Scientist: The target is the archaeal Transcription regulator PadR N-terminal domain-containing protein: MPDTTRYKYIGHPIRLMSRVPDSEECCPPSCCDMRGMLSFQILWELSKKPMNGQELARRIAERRGSRPTPGTIYPALRDLAVRKLIDGTSDGKQVVYTLTETGKQGLVEARRYFYHAFGDIFEDCKTSHSV

The starting nanobody, numbered sequentially along its chain, is: EVQLVESGGGLVQPGGSLRLSCAASGRIFIIYAMGWYRQAPGKGRELVAGIRALSGRTGYADSVKGRFTISRDNAKNTLYLQMNSLRPEDTAVYYCAFEEIIIGVTVVTYKNYWGQGTLVTVSS

A model of the two together, with the target as the first chain:
Amino acid sequence: MPDTTRYKYIGHPIRLMSRVPDSEECCPPSCCDMRGMLSFQILWELSKKPMNGQELARRIAERRGSRPTPGTIYPALRDLAVRKLIDGTSDGKQVVYTLTETGKQGLVEARRYFYHAFGDIFEDCKTSHSV
Amino acid sequence: EVQLVESGGGLVQPGGSLRLSCAASGRIFIIYAMGWYRQAPGKGRELVAGIRALSGRTGYADSVKGRFTISRDNAKNTLYLQMNSLRPEDTAVYYCAFEEIIIGVTVVTYKNYWGQGTLVTVSS
């Protein structure tokens, strides 16, 4: 059996990374425009649990340091629903969104693309792997 | 089915050189990392050199740094190990390994693929 302890792969080493705390000082960088990929982030948040648009906006704000406006997030939700990637169900007061099976497959494809496009950004950091 | 086939092993004098190759047949959808391991008689298998597929970042065991070079040919799905300044303690069966990253809806898992090994003997 190979000894994998020197070259620990994601999912095997015990590395305790501090969560970034929720902070009002979390801001988008000034060096570059990091807006975009909102639909990807919506799909990702909905993979965790169903939620309404206000909760989605809050969770995205926690990650980005700025809250998407209703004029931004609701058109994105409508587009995802028209493409049958999410379902919206009204309870009379709120619309709760869930991923469809098509949306789950779409998220897998988006995660694979994101890995190819950006996956090496964190290889320079000491995280769960040493090479 | 995915198969890894090593080649390039053999008998060589101390101070000599060998180049190992590892050809992958079949489909590995996303390769995360590739590496060379070795196992000397009566010893555990140890990692010799590794390369991260996306970045190309390499790493080496201290015992081989400066003497061995790992490289790859993405077009051919082939991994190489150039071994220079060989020593008797490098005598071992050398195995290549590929690690596939499997990205699901919410989880990431990994699958390892191993070759059958190629013998390197360094002896005068």

Colleague: All structures and binding effects here are computed, not measured.

Scientist: Is predicted binding lower or higher after Ile30→Asn in the binder's CDR1?

Colleague: Lower, so the starting design remains the current lead. Ile30 rests against the target's Arg112 and Tyr115, while the variant cannot be placed reliably. A polar amide probably suits that arginine stalk and aromatic ring less well than a hydrocarbon.

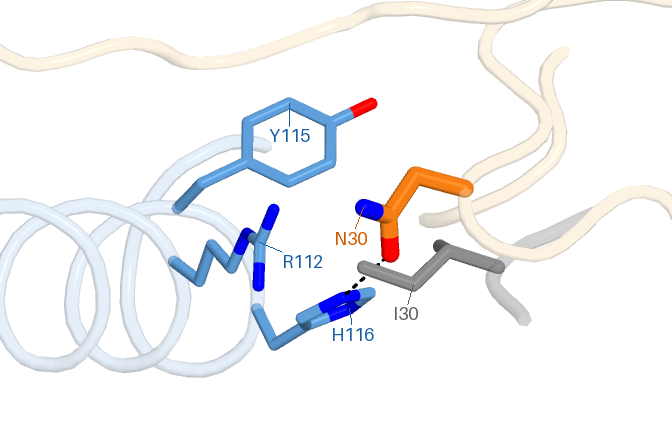
Binder Ile30→Asn beside target Arg112, Tyr115 and His116, with the old side chain gray, the new one orange and target residues blue. Here and below, any dashes link polar atoms that lie close in one sampled model; the description keeps to bonds found in a majority of the models.

Scientist: What is the predicted effect of Arg52→Tyr in CDR2 with Gly104→Ser in CDR3?

Colleague: Decline, and neither is kept. Arg52 forms a salt bridge with the target's Glu123, and the binder's Gly104 hydrogen-bonds through its backbone to the target's Arg111. The variant's position is uncertain. Losing the charge or restricting the flexible glycine could each be responsible.

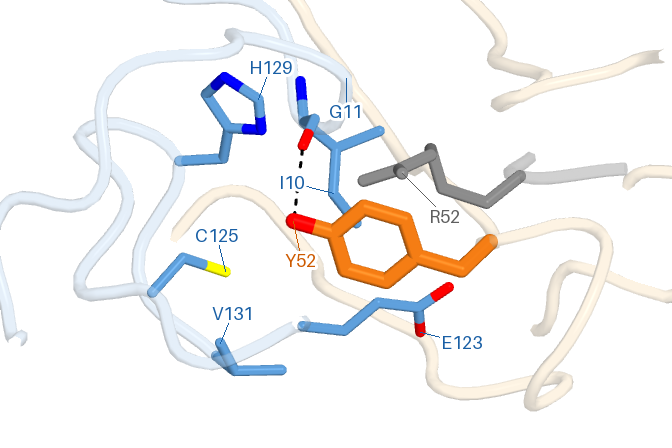
Binder Arg52→Tyr with target residues including Glu123, Cys125 and His129.

Scientist: Would Ala33→Trp in CDR1 with Thr106→Arg in CDR3 hurt binding?

Colleague: No, they should help, and this becomes the current lead. Thr106 only grazes the target, whereas the longer arginine lies against its Trp44, Ser47 and Lys48, a plausible source of the gain. Position 33 makes no lasting contact either way, but an indirect contribution is possible. The binder also shifts, parting its Ile30 from target Arg112 and its Arg57 from target Glu123.

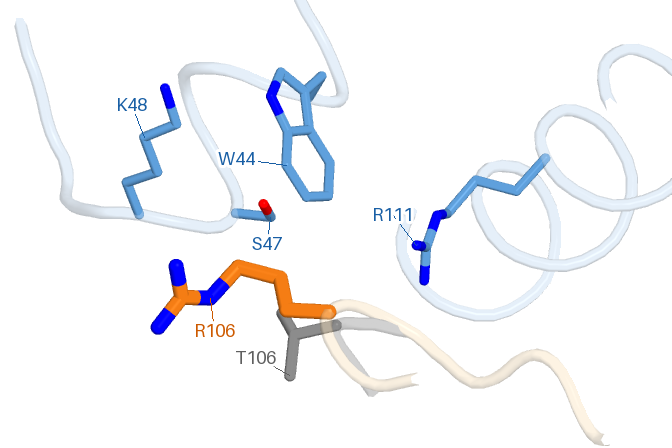
Binder Thr106→Arg with target Trp44, Ser47, Lys48 and Arg111.

Scientist: Evaluate Phe29→Tyr and Tyr32→Phe in CDR1 with Leu54→Trp in CDR2: better, worse or equivalent?

Colleague: A far worse binder, by prediction, with no dependable placement. In the current lead, which stays, Phe29 touches the target's Arg112, Tyr32 brushes its Tyr115, and Leu54 nestles against its Tyr115, Gly119 and Asp120. Tryptophan may be too bulky so close to that helix, though the replacements aren't separated.

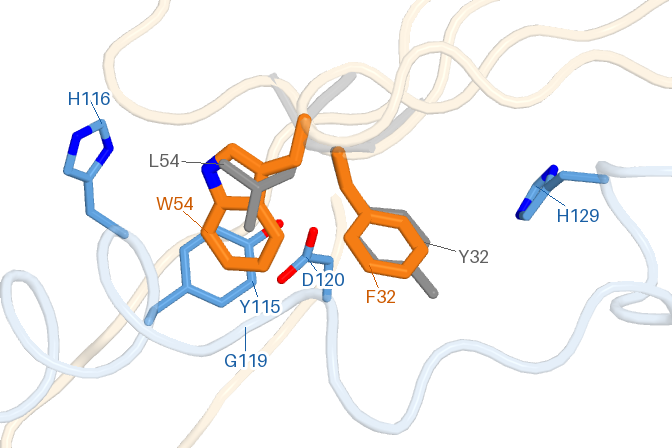
Binder Leu54→Trp and Tyr32→Phe, overlaid on the earlier pose, near target Tyr115, Gly119 and Asp120.

Scientist: Is predicted binding lower or higher with Tyr32→Met, Arg52→Pro and, also in CDR2, Gly59→Ser?

Colleague: Much lower, so all are dropped. Tyr32 and Gly59 only skim the target's Tyr115 and Val131, respectively, but Arg52 supplies the salt bridge to its Glu123. No trustworthy arrangement emerges for the variant. I suspect the proline, which removes that charge and constrains the backbone.

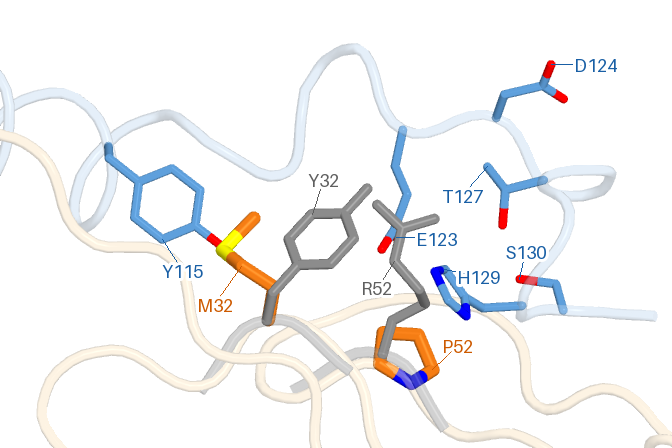
Binder Tyr32→Met and Arg52→Pro, overlaid on the earlier pose, near target Tyr115, Glu123 and Asp124.

Scientist: Give me a verdict on Phe29→Asp, Trp33→Ala and, in CDR3, Val105→Pro.

Colleague: Decline, as modelled, and the current lead stands. Asp29 turns a packing contact with the target's Arg112 into a salt bridge. Pro105 keeps valine's contacts with target Lys104 and Val108 and the backbone hydrogen bond to target Arg111. Position 33 still has no steady partner. The binder shifts and its Ile30 regains target Arg112, so the contacts don't explain the loss.

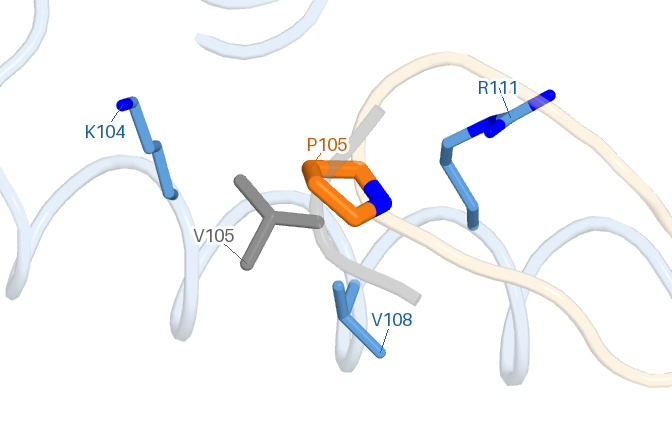
Binder Val105→Pro, with the old binder overlaid on the new pose, beside target Lys104, Val108 and Arg111.

Scientist: Would Leu54→Trp, Ser55→His and Gly59→Trp, all in CDR2, hurt binding?

Colleague: Yes, they're predicted to hurt badly, and none is kept. Leu54 fits against the target's helix, Ser55 hydrogen-bonds to its Glu123, and Gly59 is just within reach of its Val131. The variant has no convincing placement. Each replacement adds bulk, so crowding is a reasonable guess.

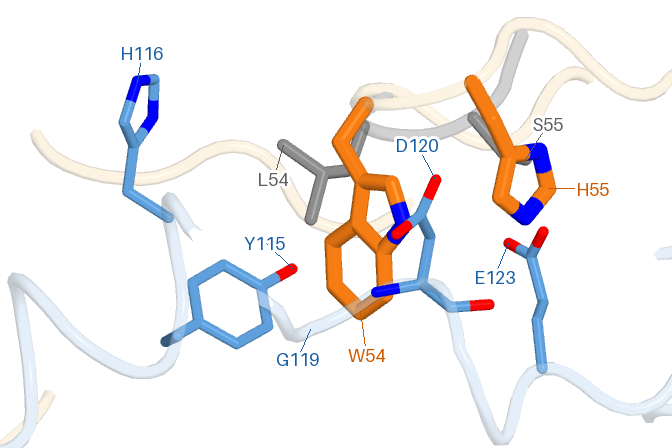
Binder Leu54→Trp and Ser55→His, overlaid on the earlier pose, near target Tyr115, Asp120 and Glu123.

Scientist: How do Trp33→Ala, Arg52→Lys and Arg106→Thr rate: better, worse or equivalent?

Colleague: Worse in the prediction, so the current lead holds. Lys52 still touches the target's Glu123 but loses the salt bridge, despite its positive charge. Thr106 keeps target Ser47 while giving up Trp44 and Lys48. Position 33 stays out of steady contact, and Ile30 recovers target Arg112. Since this is the starting design with only Lys52 different, it also undoes the earlier gain.

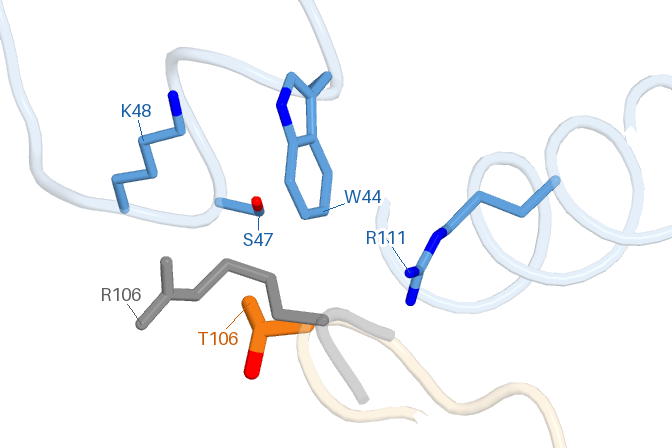
Binder Arg106→Thr with target Trp44, Ser47, Lys48 and Arg111.

Scientist: Does predicted binding go down or up with Leu54→Ile plus Ile103→Tyr and Gly104→Trp in CDR3?

Colleague: Far down, and they are discarded. Ile103 lies against the target's Arg111, Arg112 and Tyr115, next to the backbone hydrogen bond from the binder's Gly104. The variant's position is unresolved. Large rings may not fit there, and isoleucine's different branching could disturb Leu54's fit against the same target helix.

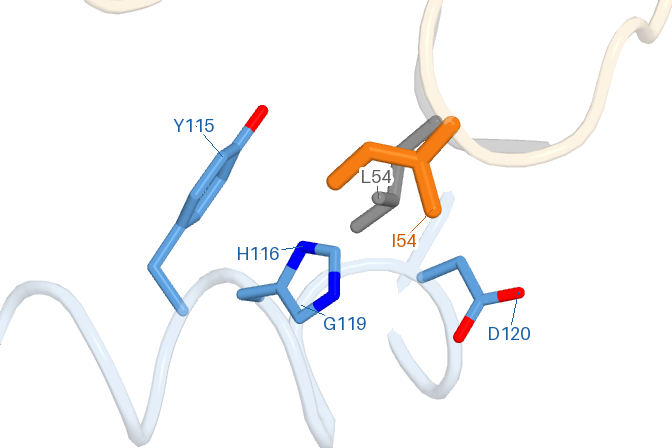
Binder Leu54→Ile, overlaid on the earlier pose, with target Tyr115, His116, Gly119 and Asp120.

Scientist: A verdict on Trp33→Tyr, Val105→Thr and Arg106→Lys?

Colleague: Decline is the prediction, leaving the current lead unchanged. Thr105 retains target Lys104 and the backbone bond to Arg111 but loses Val108. Lys106 only skims the target's Trp44, Ser47 and Lys48, suggesting that arginine's reach and flat end matter beyond charge. Tyr33, like tryptophan, has no steady contact. The binder shifts, and its Ile30 meets target Arg112 again.

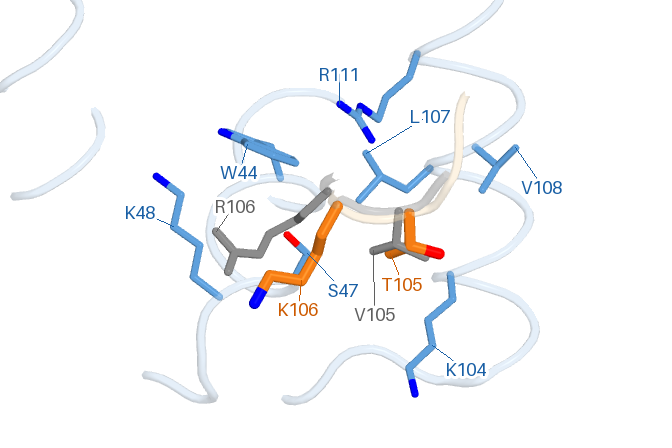
Binder Val105→Thr and Arg106→Lys, with the old binder overlaid on the new pose, near target Trp44, Lys48, Lys104 and Val108.

Scientist: Would Val107→Glu in the binder's CDR3 hurt binding?

Colleague: No, it's expected to help, and it joins the current lead. Valine hardly reaches the target's Arg111, while Glu107 hydrogen-bonds to it through its backbone. Binder Ile30 also gains target Arg112, and binder Leu54 gains target His116. A negative charge may suit this basic region, although no salt bridge appears.

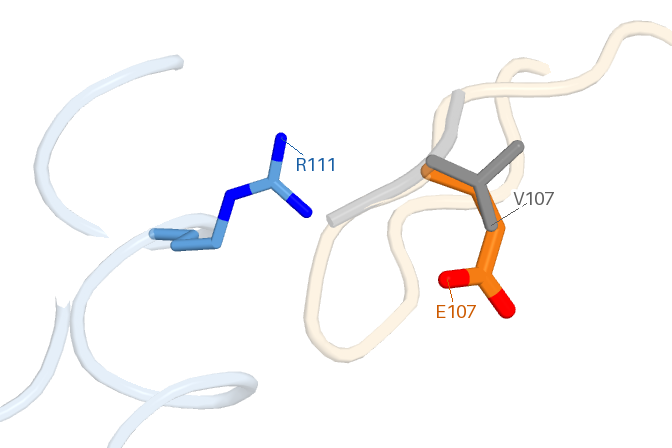
Binder Val107→Glu, with the old binder overlaid on the new pose, beside target Arg111.

Scientist: Evaluate Arg106→Pro: better, worse or equivalent?

Colleague: A far worse predicted binder, so arginine stays. Proline gives up the target's Trp44, Ser47 and Lys48, making a backbone hydrogen bond to its Arg111 instead. The binder shifts: its Arg52 loses the salt bridge to target Glu123, while its Arg57 gains one to target Asp124. This single replacement shows that position 106 matters in the model, perhaps through both its side chain and the loop's shape.

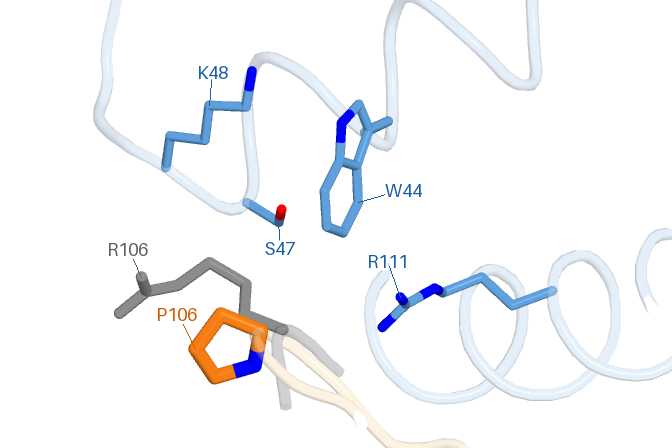
Binder Arg106→Pro with target Trp44, Ser47, Lys48 and Arg111.

Scientist: Is predicted binding lower or higher after Leu54→Gly and Val105→Thr?

Colleague: Much lower, and neither is kept. Leu54 covers the target's Tyr115, His116, Gly119 and Asp120, whereas glycine holds on to none. Thr105 preserves valine's contacts with target Lys104 and Arg111, so the missing leucine is the likelier cause. The binder also moves, and its Arg57 leaves target Cys125.

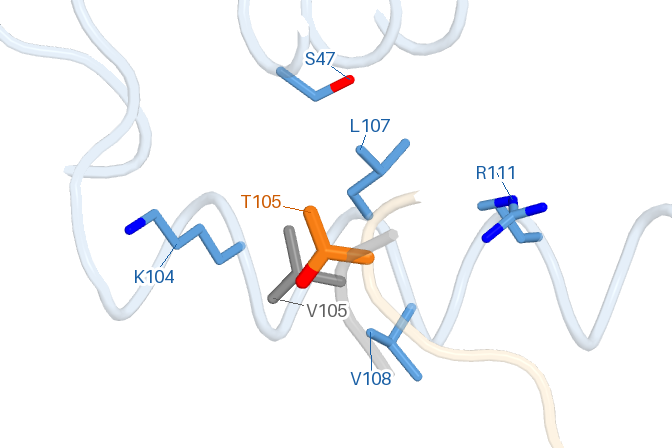
Binder Val105→Thr with target residues including Lys104, Val108 and Arg111.

Scientist: What about Phe29→Asp, Arg57→Tyr in CDR2 and Ile101→Met in CDR3?

Colleague: Improvement, as computed, making this the current lead. Asp29 replaces packing with a salt bridge to the target's Arg112. Tyr57 spreads across the target's Glu123, Asp124 and Cys125, where arginine touched only Cys125. Met101 keeps isoleucine's contact with target Tyr115. Some contacts lapse, including binder Leu54 with target His116 and binder Ile103 with target Tyr115. No replacement can take sole credit, and Asp29 appeared earlier in a losing combination.

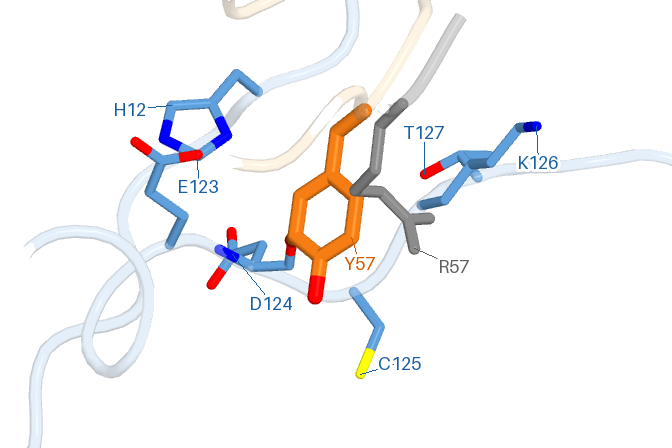
Binder Arg57→Tyr with target residues including Glu123, Asp124 and Cys125.

Scientist: Would Arg52→Lys, Val105→Ala and, in CDR3, Asn112→Ile hurt binding?

Colleague: Yes, they're predicted to hurt, so the current lead stays. Arg52 touches the target's His12 and forms a salt bridge with its Glu123, but lysine merely brushes Glu123. Ala105 keeps the backbone bond to target Arg111 and loses target Lys104. The binder's Ile112 adds only a faint touch on target Thr5, where asparagine had no steady contact. The pose shifts, separating binder Leu47 from target Ile10 and binder Arg106 from target Trp44. The shorter side chains at 52 and 105 may loosen the fit.

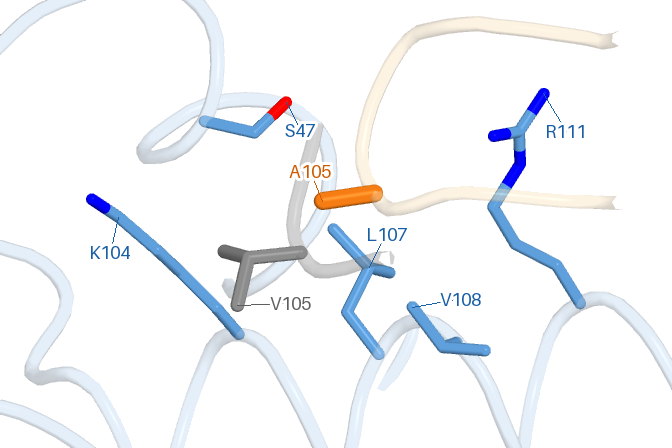
Binder Val105→Ala with target residues including Lys104, Val108 and Arg111.

Scientist: Which design is best overall?

Colleague: The one carrying Phe29→Asp, Ala33→Trp, Arg57→Tyr, Ile101→Met, Thr106→Arg and Val107→Glu. It is predicted to bind far better than the start, with moderate confidence in its interface. Its sequence is: EVQLVESGGGLVQPGGSLRLSCAASGRIDIIYWMGWYRQAPGKGRELVAGIRALSGYTGYADSVKGRFTISRDNAKNTLYLQMNSLRPEDTAVYYCAFEEMIIGVREVTYKNYWGQGTLVTVSS

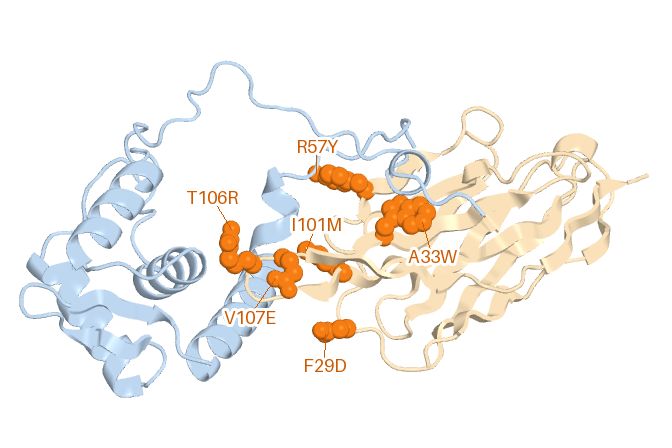
The whole final complex, with the target pale blue, the binder pale orange and side chains that differ from the start as orange spheres.

Scientist: What does this target want from a binder?

Colleague: The predictions favor moderately sized hydrophobic side chains along the target helix bearing Arg111, Arg112 and Tyr115: the binder's Ile30, Leu54, Met101 and Ile103. Binder Gly104, Val105 and Glu107 hold target Arg111 through backbone hydrogen bonds, while binder Asp29 pairs with target Arg112.

At the target's acidic loop, they favor binder Arg52 and Ser55 engaging Glu123, with Tyr57 lying alongside. At the target's Trp44, Ser47 and Lys48, they favor arginine at binder position 106. Binder Trp33 is carried along without a clear role.

They argue against asparagine at binder position 30 and proline at 106. With less certainty, because those replacements came in combinations, they also disfavor lysine in place of Arg52 or Arg106, enlarging or stripping Leu54, replacing Val105, and putting bulky rings at 103 and 104.